# A nanobody against coral ATP10

## The starting interface

The starting design was a 124-residue nanobody, modelled against mitochondrial ATPase complex subunit ATP10 from Scleractinia, possibly just one domain of it.

Target sequence: MEKKRKKLEDRKEIIKDISKGYFADLHEFRRSGGKRYFALGKPSELKDSSPFPEVKAKTLSKKEVDLQQAFAGHVTLVLLWFRAFGEVMCDKYRLPFTEHFHAEPLAQHYEINVVDGIFFKAISRLLENNLRKQKAIERHDNYLCFRGNSKPLKEQFLENKIVGHAFLVDCNGLVRWKAHANPTEEEIKYMLDCSNVLLKDTQKTLNNKVTSSSR

Starting nanobody: QVQLQESGGGLEQAGDSLRLSCAASGLTDDGYVSGWFRQAPGKEREFVAYISGFDGSTYYTNSVKGRFTISRDNAKNTVYLQMNSLKPEDTAVYYCARGIPLYSLVDEEWYLYWGQGTQVTVSS

A model of the two together, with the target as the first chain:
Amino acid sequence: MEKKRKKLEDRKEIIKDISKGYFADLHEFRRSGGKRYFALGKPSELKDSSPFPEVKAKTLSKKEVDLQQAFAGHVTLVLLWFRAFGEVMCDKYRLPFTEHFHAEPLAQHYEINVVDGIFFKAISRLLENNLRKQKAIERHDNYLCFRGNSKPLKEQFLENKIVGHAFLVDCNGLVRWKAHANPTEEEIKYMLDCSNVLLKDTQKTLNNKVTSSSR
Amino acid sequence: QVQLQESGGGLEQAGDSLRLSCAASGLTDDGYVSGWFRQAPGKEREFVAYISGFDGSTYYTNSVKGRFTISRDNAKNTVYLQMNSLKPEDTAVYYCARGIPLYSLVDEEWYLYWGQGTQVTVSS
Repeated sequence: MEKKRKKLEDRKEIIKDISKGYFADLHEFRRSGGKRYFALGKPSELKDSSPFPEVKAKTLSKKEVDLQQAFAGHVTLVLLWFRAFGEVMCDKYRLPFTEHFHAEPLAQHYEINVVDGIFFKAISRLLENNLRKQKAIERHDNYLCFRGNSKPLKEQFLENKIVGHAFLVDCNGLVRWKAHANPTEEEIKYMLDCSNVLLKDTQKTLNNKVTSSSR
Repeated sequence: QVQLQESGGGLEQAGDSLRLSCAASGLTDDGYVSGWFRQAPGKEREFVAYISGFDGSTYYTNSVKGRFTISRDNAKNTVYLQMNSLKPEDTAVYYCARGIPLYSLVDEEWYLYWGQGTQVTVSS
């Protein structure tokens, strides 16, 4: 008991030191008004779309996932966060998406909890064990704790570590729609509309491949 | 110097209601998350509820969802836990806390400041 409390006190001191970055990010978030942009009502054109960065990680159910491979044949909602509040924001995209597309086999989602920084990577097993205890079992197959090189994700998407991000990624791994922070009701509608557009395109691609292969 | 003080604990009967208060002093930034935790006799301390200081979002552990409500009065720098439909299983020492939830909003290790606790006892 005493040794366990000593370890907790040591961790709290480290967290206090790291918290200066959190408050700097929070002040920037408040100064900018929270949202820097609003998501669009249609998917971006292929020529204007960038590939989603490479992510390889284990799920909370301990399955290996290579996201680039997982995108094939699907429209994927990718939810990305670096800090816990980003997850709260991302849940507001995930829940409507999964509810709407629960019977759609070409629609899928993944959650990416980015573990960055030397200290947090060093305790990543503890973080994962705690997450398995607290997250509903139904999320475990789609929940990734990413400990890899986060630089590509930061360079492409990071505005502020507090903010959560939502992306629709097509079957070729291209980011076709993006949102961040808490969604508006209109942005949820746009997410679902854009998903339907991309699902039609994915179905056409699968149909063409079947036709071409049989010839 | 940050100080948190719970109040409002007591003895209640099953089915009754109780409101806990947590007054804070010495905080200079409202970017903290306000949480309630509880510790029943012989058990580890467990998460009950939080309210976020920057967007007002709330979350509850499953055993209290629909019965407990967390709220915040920014002018008084006070957080409340309204506890309705009390059960004997709710018997515990209740702690309020303020945290910087870098990777979790429900794990106590991310909460930096704690009250001393207030006893809630629910009899059959």

Numbering ran sequentially along each chain, without an antibody scheme. However plausible, the structures and binding effects were all computed, never measured.

The nanobody's CDR1 lay against target F23, H27 and R30, while F54 in CDR2 reached a greasy patch around target F29 and F85. CDR3 stretched across target I15, Y22, F120 and L127, and hydrogen-bonded to N130 and Q134. Each mutant was built from, and compared with, the best design so far: the incumbent.

## CDR3 packing and the aromatics of CDR1 and CDR2

The first mutant combined I100V and L105P in CDR3. I100 had rested on target S19, Y22 and F23, and L105 on target A84 and F85. Predicted affinity increased, making this the incumbent. Valine kept the same partners, proline only grazed A84 and F85, and binder Y50 settled against target F85. Proline may have stiffened the loop, but neither mutation could be credited alone.

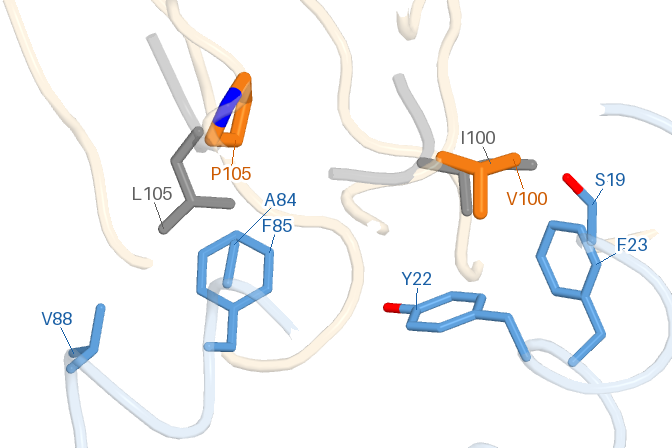
I100V and L105P near target S19, Y22, F23, A84 and F85, with old side chains gray, new ones orange and target residues blue. The close-ups each come from a single predicted structure, whose polar contacts are dashed; a bond that most other predictions lack is treated as absent in the text.

Next came Y50Q and F54Y in CDR2. Y50 had touched target F85, and F54 target L26, F29, F85, M89 and I162. The predicted effect was strongly negative, and no reliable binding position emerged. Both mutations added polarity beside hydrophobic residues, a plausible cost for either.

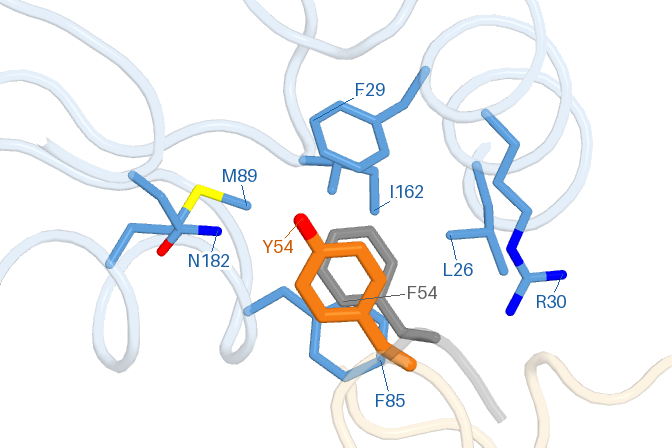
F54Y with target L26, F29, R30, F85, M89 and I162.

Y32L and F54N replaced the CDR1 ring lying on target F23 and the CDR2 ring in that same greasy patch. This mutant was far less likely to bind, by the model. It could not be placed with confidence, perhaps because neither a branched leucine nor a small, polar asparagine offered a broad, flat face.

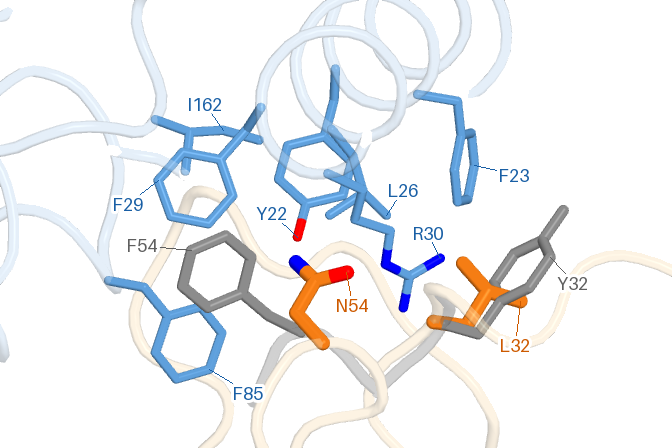
F54N and Y32L laid onto the earlier design's pose, near target Y22, F23, L26, F29 and F85.

## The CDR3 aromatics

W110S changed the CDR3 tryptophan that covered target I15, F120 and L127. Predicted affinity decreased sharply. The complex became uncertain, and since this mutation stood alone, the inference was fairly direct: serine was probably too small and polar to bury that surface.

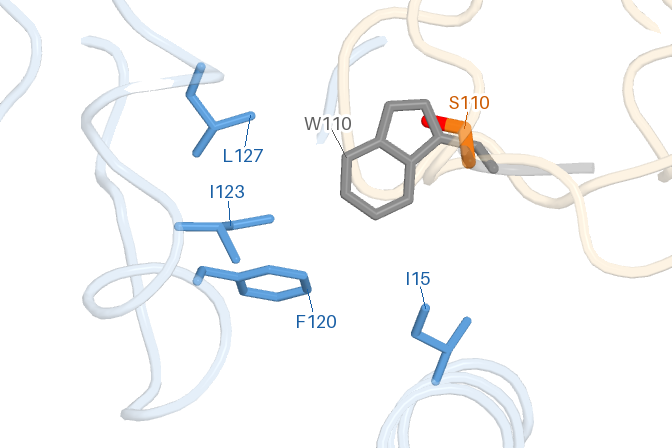
W110S with target I15, F120, I123 and L127.

Y103H was then paired with L112M, both in CDR3. Y103 had leaned on target F120 and L127, and L112 on target I15 and K16. The pair was predicted to be highly deleterious. Histidine kept tyrosine's partners, but methionine only brushed target I15 and S19, and binder L102 lost its backbone hydrogen bond to target A84. A more polar ring or a looser anchor at 112 may have unsettled the loop.

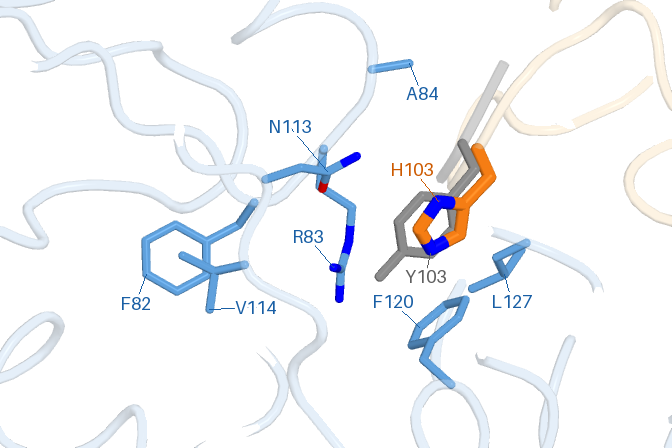
Y103H with target F82, R83, A84, F120 and L127.

Another mutant joined Y103H, again at the contact with target F120 and L127, to Y111H, where the CDR3 tyrosine had only skimmed target K12. It proved far inferior by the score. The nanobody adopted a different pose, with neither histidine in lasting contact. Weaker hydrophobic packing may have let it shift, though either mutation could have been responsible.

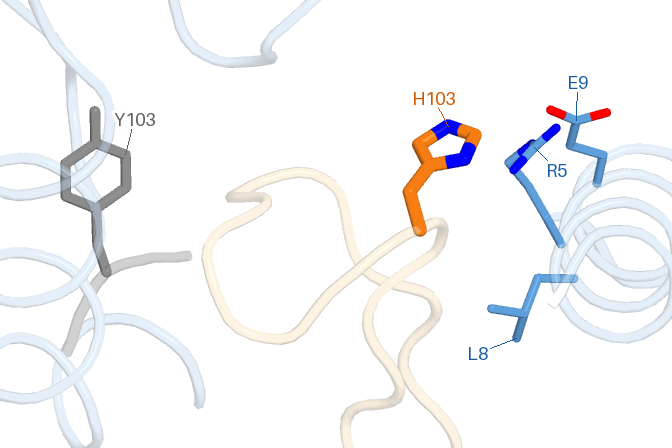
Y103H with the old binder laid onto the new pose, near target R5, L8 and E9.

## CDR1 and the polar contacts of CDR3

D29R in CDR1 came with S104T in CDR3. D29 had touched target F23 and hydrogen-bonded to H27, while S104 had hydrogen-bonded to target Q134. The model rated binding much less likely. Threonine kept its bond and added packing on Q134, but arginine found no stable partner, and binder L102 lost its bond to target A84. Reversing the charge near target H27 and R30 was a plausible culprit, though untested alone.

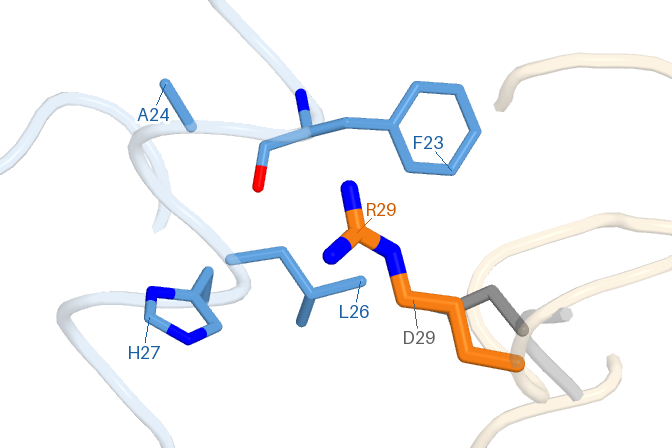
D29R with the old binder laid onto the new pose, near target F23, A24, L26 and H27.

Y32I changed only the CDR1 tyrosine resting on target F23. The predicted effect was large and negative, with no dependable arrangement of the complex. As with the earlier leucine, hydrophobicity alone seemed insufficient; tyrosine may have suited the neighbouring ring or supported the loop's shape.

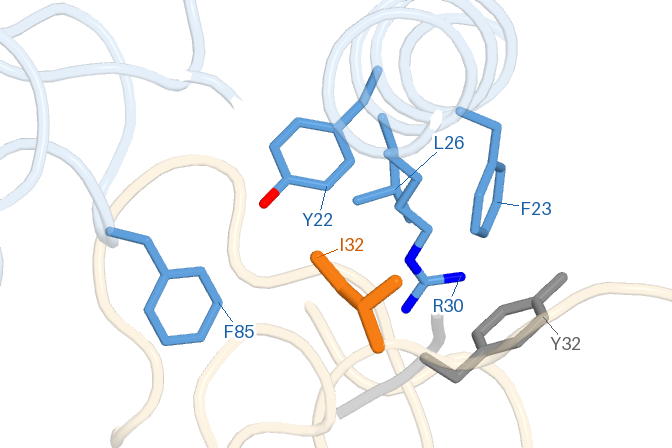
Y32I with target Y22, F23, L26, R30 and F85.

V100I restored the original CDR3 residue against target S19, Y22 and F23, while D107S shortened an aspartate that hydrogen-bonded to target N130 and Q134. Predicted affinity decreased steeply. Isoleucine touched the same residues as valine, whereas serine kept only the bond to N130. Losing Q134 may have mattered, but the reversion could also have contributed.

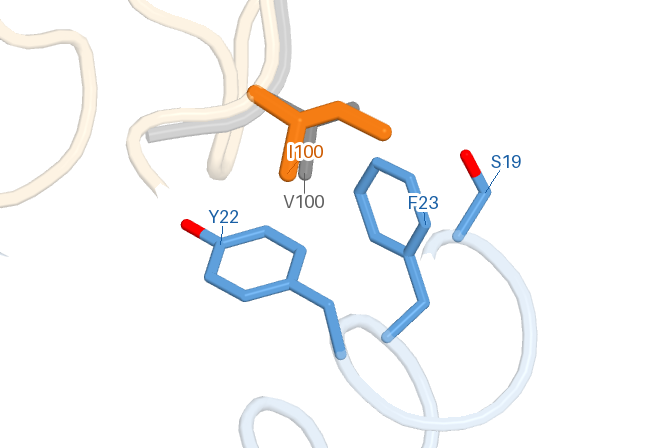
V100I with target S19, Y22 and F23.

## CDR1 against the target helix

G31Y and Y32F altered adjacent CDR1 positions. G31 had made only glancing contact with target Y22, F23, L26 and R30, and Y32 had lain on F23. By the score, this mutant was markedly inferior. Its placement was unresolved, leaving open whether the new ring crowded the helix or the hydroxyl at 32 was missed.

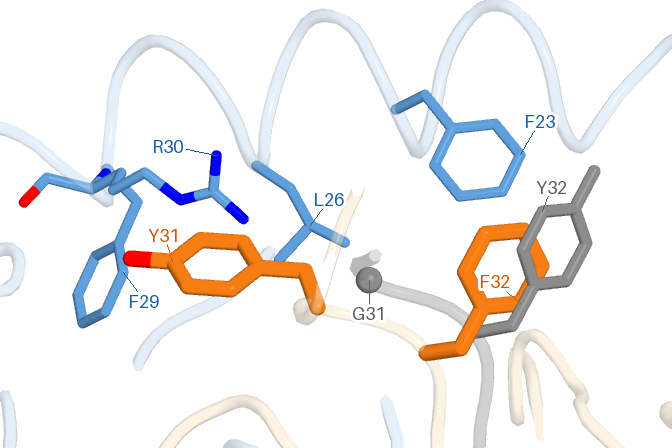
G31Y and Y32F with target F23, L26, F29 and R30.

G31W put tryptophan at that same lightly touching glycine, alongside Y103H at the CDR3 contact with target F120 and L127. The combination was predicted to be severely deleterious, and yielded no trustworthy pose. Tryptophan may have been too bulky, but Y103H had already appeared in poorly ranked mutants and could have accounted for the result.

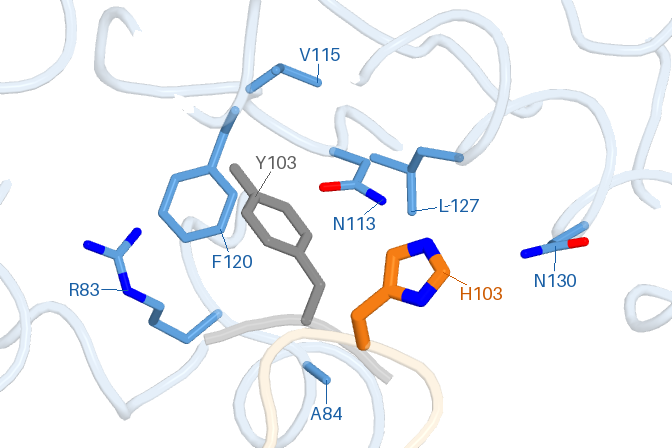
Y103H with target R83, A84, V115, F120, L127 and N130.

G31L, on its own, gave a branched side chain to the glycine facing target Y22, F23, L26 and R30. The predicted effect was positive, and this mutant became the incumbent. Leucine nestled against target F23, L26, H27 and R30, apparently filling space that glycine had left empty. Binder F54 shifted toward target R30 and away from M89, while binder Y50 and S52 let go of target F85.

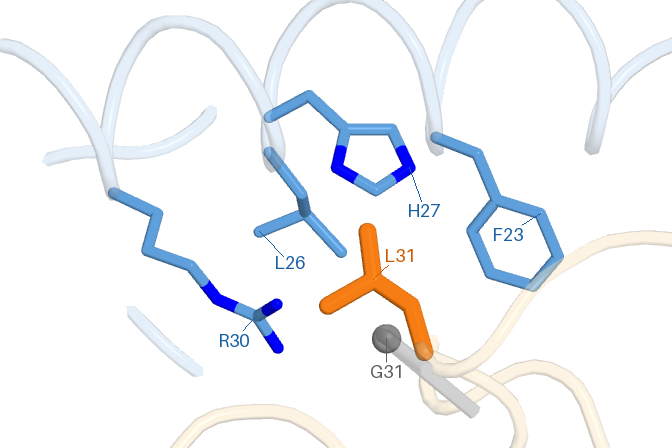
G31L with target F23, L26, H27 and R30.

## CDR2 and the edge of CDR1

F54W enlarged the CDR2 ring, which now sat on target F29, R30 and F85. Binding became far less likely, by the model. Tryptophan kept those partners and added target L26, yet in CDR3, V100 lost target I15 and P101 lost its backbone hydrogen bond to target Y22. The larger ring may have nudged the whole nanobody out of position.

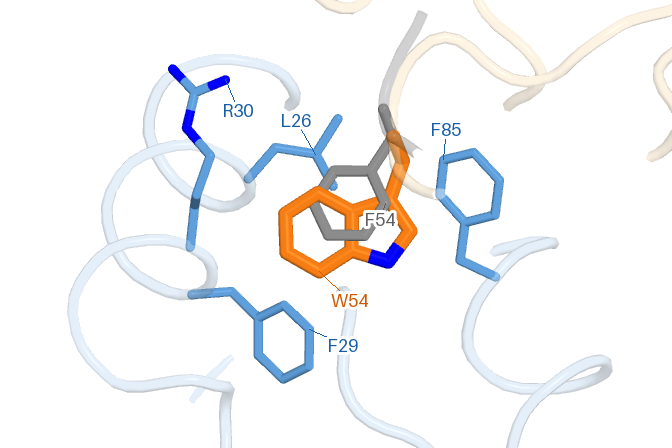
F54W with target L26, F29, R30 and F85.

D29T replaced the CDR1 aspartate that touched target F23 and H27 and hydrogen-bonded to the latter. Predicted affinity decreased substantially. Threonine retained only F23, and although binder Y103 gained hydrogen bonds to target R83 and D116, other contacts slipped. The loss of the carboxylate beside H27 was a likely reason.

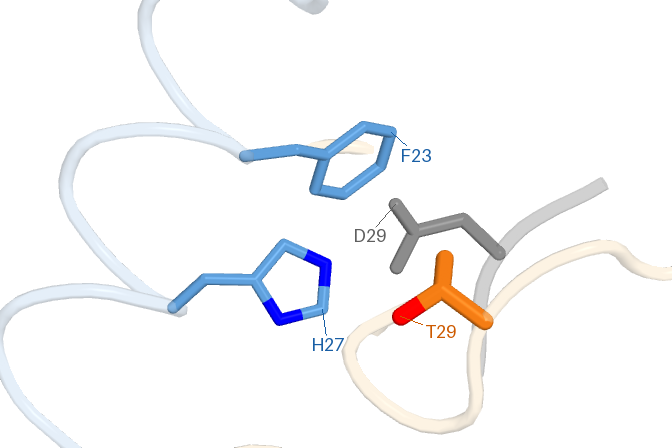
D29T with target F23 and H27.

G53P in CDR2 was combined with S104P in CDR3. The G53 backbone had hydrogen-bonded to target R30, while S104 now only grazed target A84 and Q134. These mutations were predicted to be strongly deleterious, and the model settled on no convincing complex. Proline restricts backbone angles and lacks an amide hydrogen, so either loop may have been distorted.

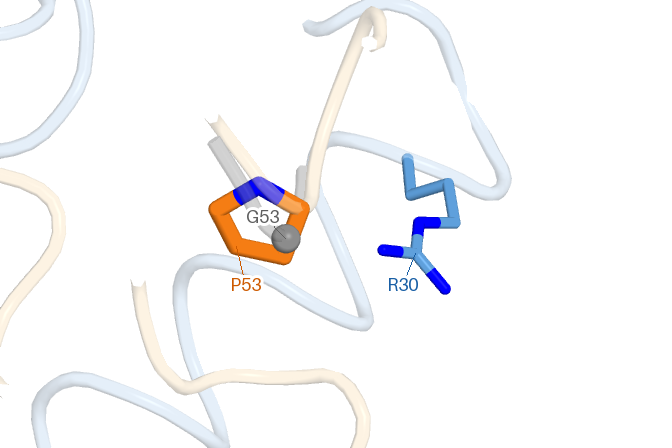
G53P laid onto the earlier design's pose, beside target R30.

D29V put a nonpolar side chain at the CDR1 contact with target F23 and H27. The mutant was greatly inferior by the score, and its pose was in doubt. Valine could not hydrogen-bond to H27, which fitted the inference from arginine and threonine that this position favored aspartate's charge and geometry.

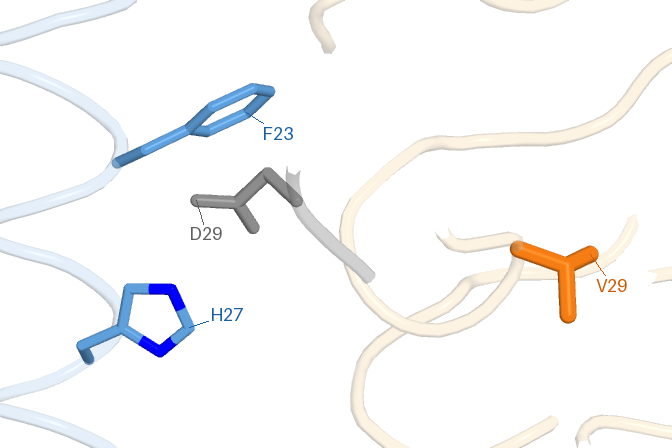
D29V laid onto the earlier design's pose, near target F23 and H27.

## What the target wanted

The best design carried G31L, I100V and L105P. It was far superior to the start by the score, with a confidently predicted interface.

Final nanobody: QVQLQESGGGLEQAGDSLRLSCAASGLTDDLYVSGWFRQAPGKEREFVAYISGFDGSTYYTNSVKGRFTISRDNAKNTVYLQMNSLKPEDTAVYYCARGVPLYSPVDEEWYLYWGQGTQVTVSS

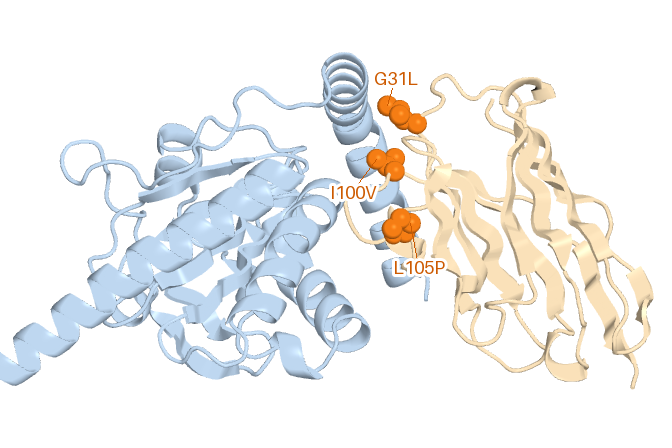
The whole final complex, with the target pale blue, the binder pale orange and side chains that differ from the start as orange spheres.

The predictions favored a closely fitted hydrophobic surface with polar edges. Along the target helix bearing F23, H27 and R30, they preferred aspartate at binder position 29, leucine at 31 and tyrosine at 32, with binder D30 forming a salt bridge to R30. Beside target F29 and F85, phenylalanine at binder position 54 fared best.

In CDR3, the favored design set V100, P101 and L102 around target Y22, supported by the backbone bond from L102 to target A84. Binder Y103 and W110 covered target F120 and L127, binder L112 lay on target I15 and K16, and binder D107 bonded to target N130 and Q134.

The clearest things to avoid, from single mutations, were a small polar residue at binder position 110, isoleucine at 32, tryptophan at 54, and threonine or valine at 29. Aromatics at 31, histidine at 103, polar residues at 54, serine at 107 and prolines at 53 and 104 looked unfavorable too, but appeared only in pairs. The model favored filling the gap at 31 with a moderate side chain while preserving the surrounding rings and hydrogen bonds.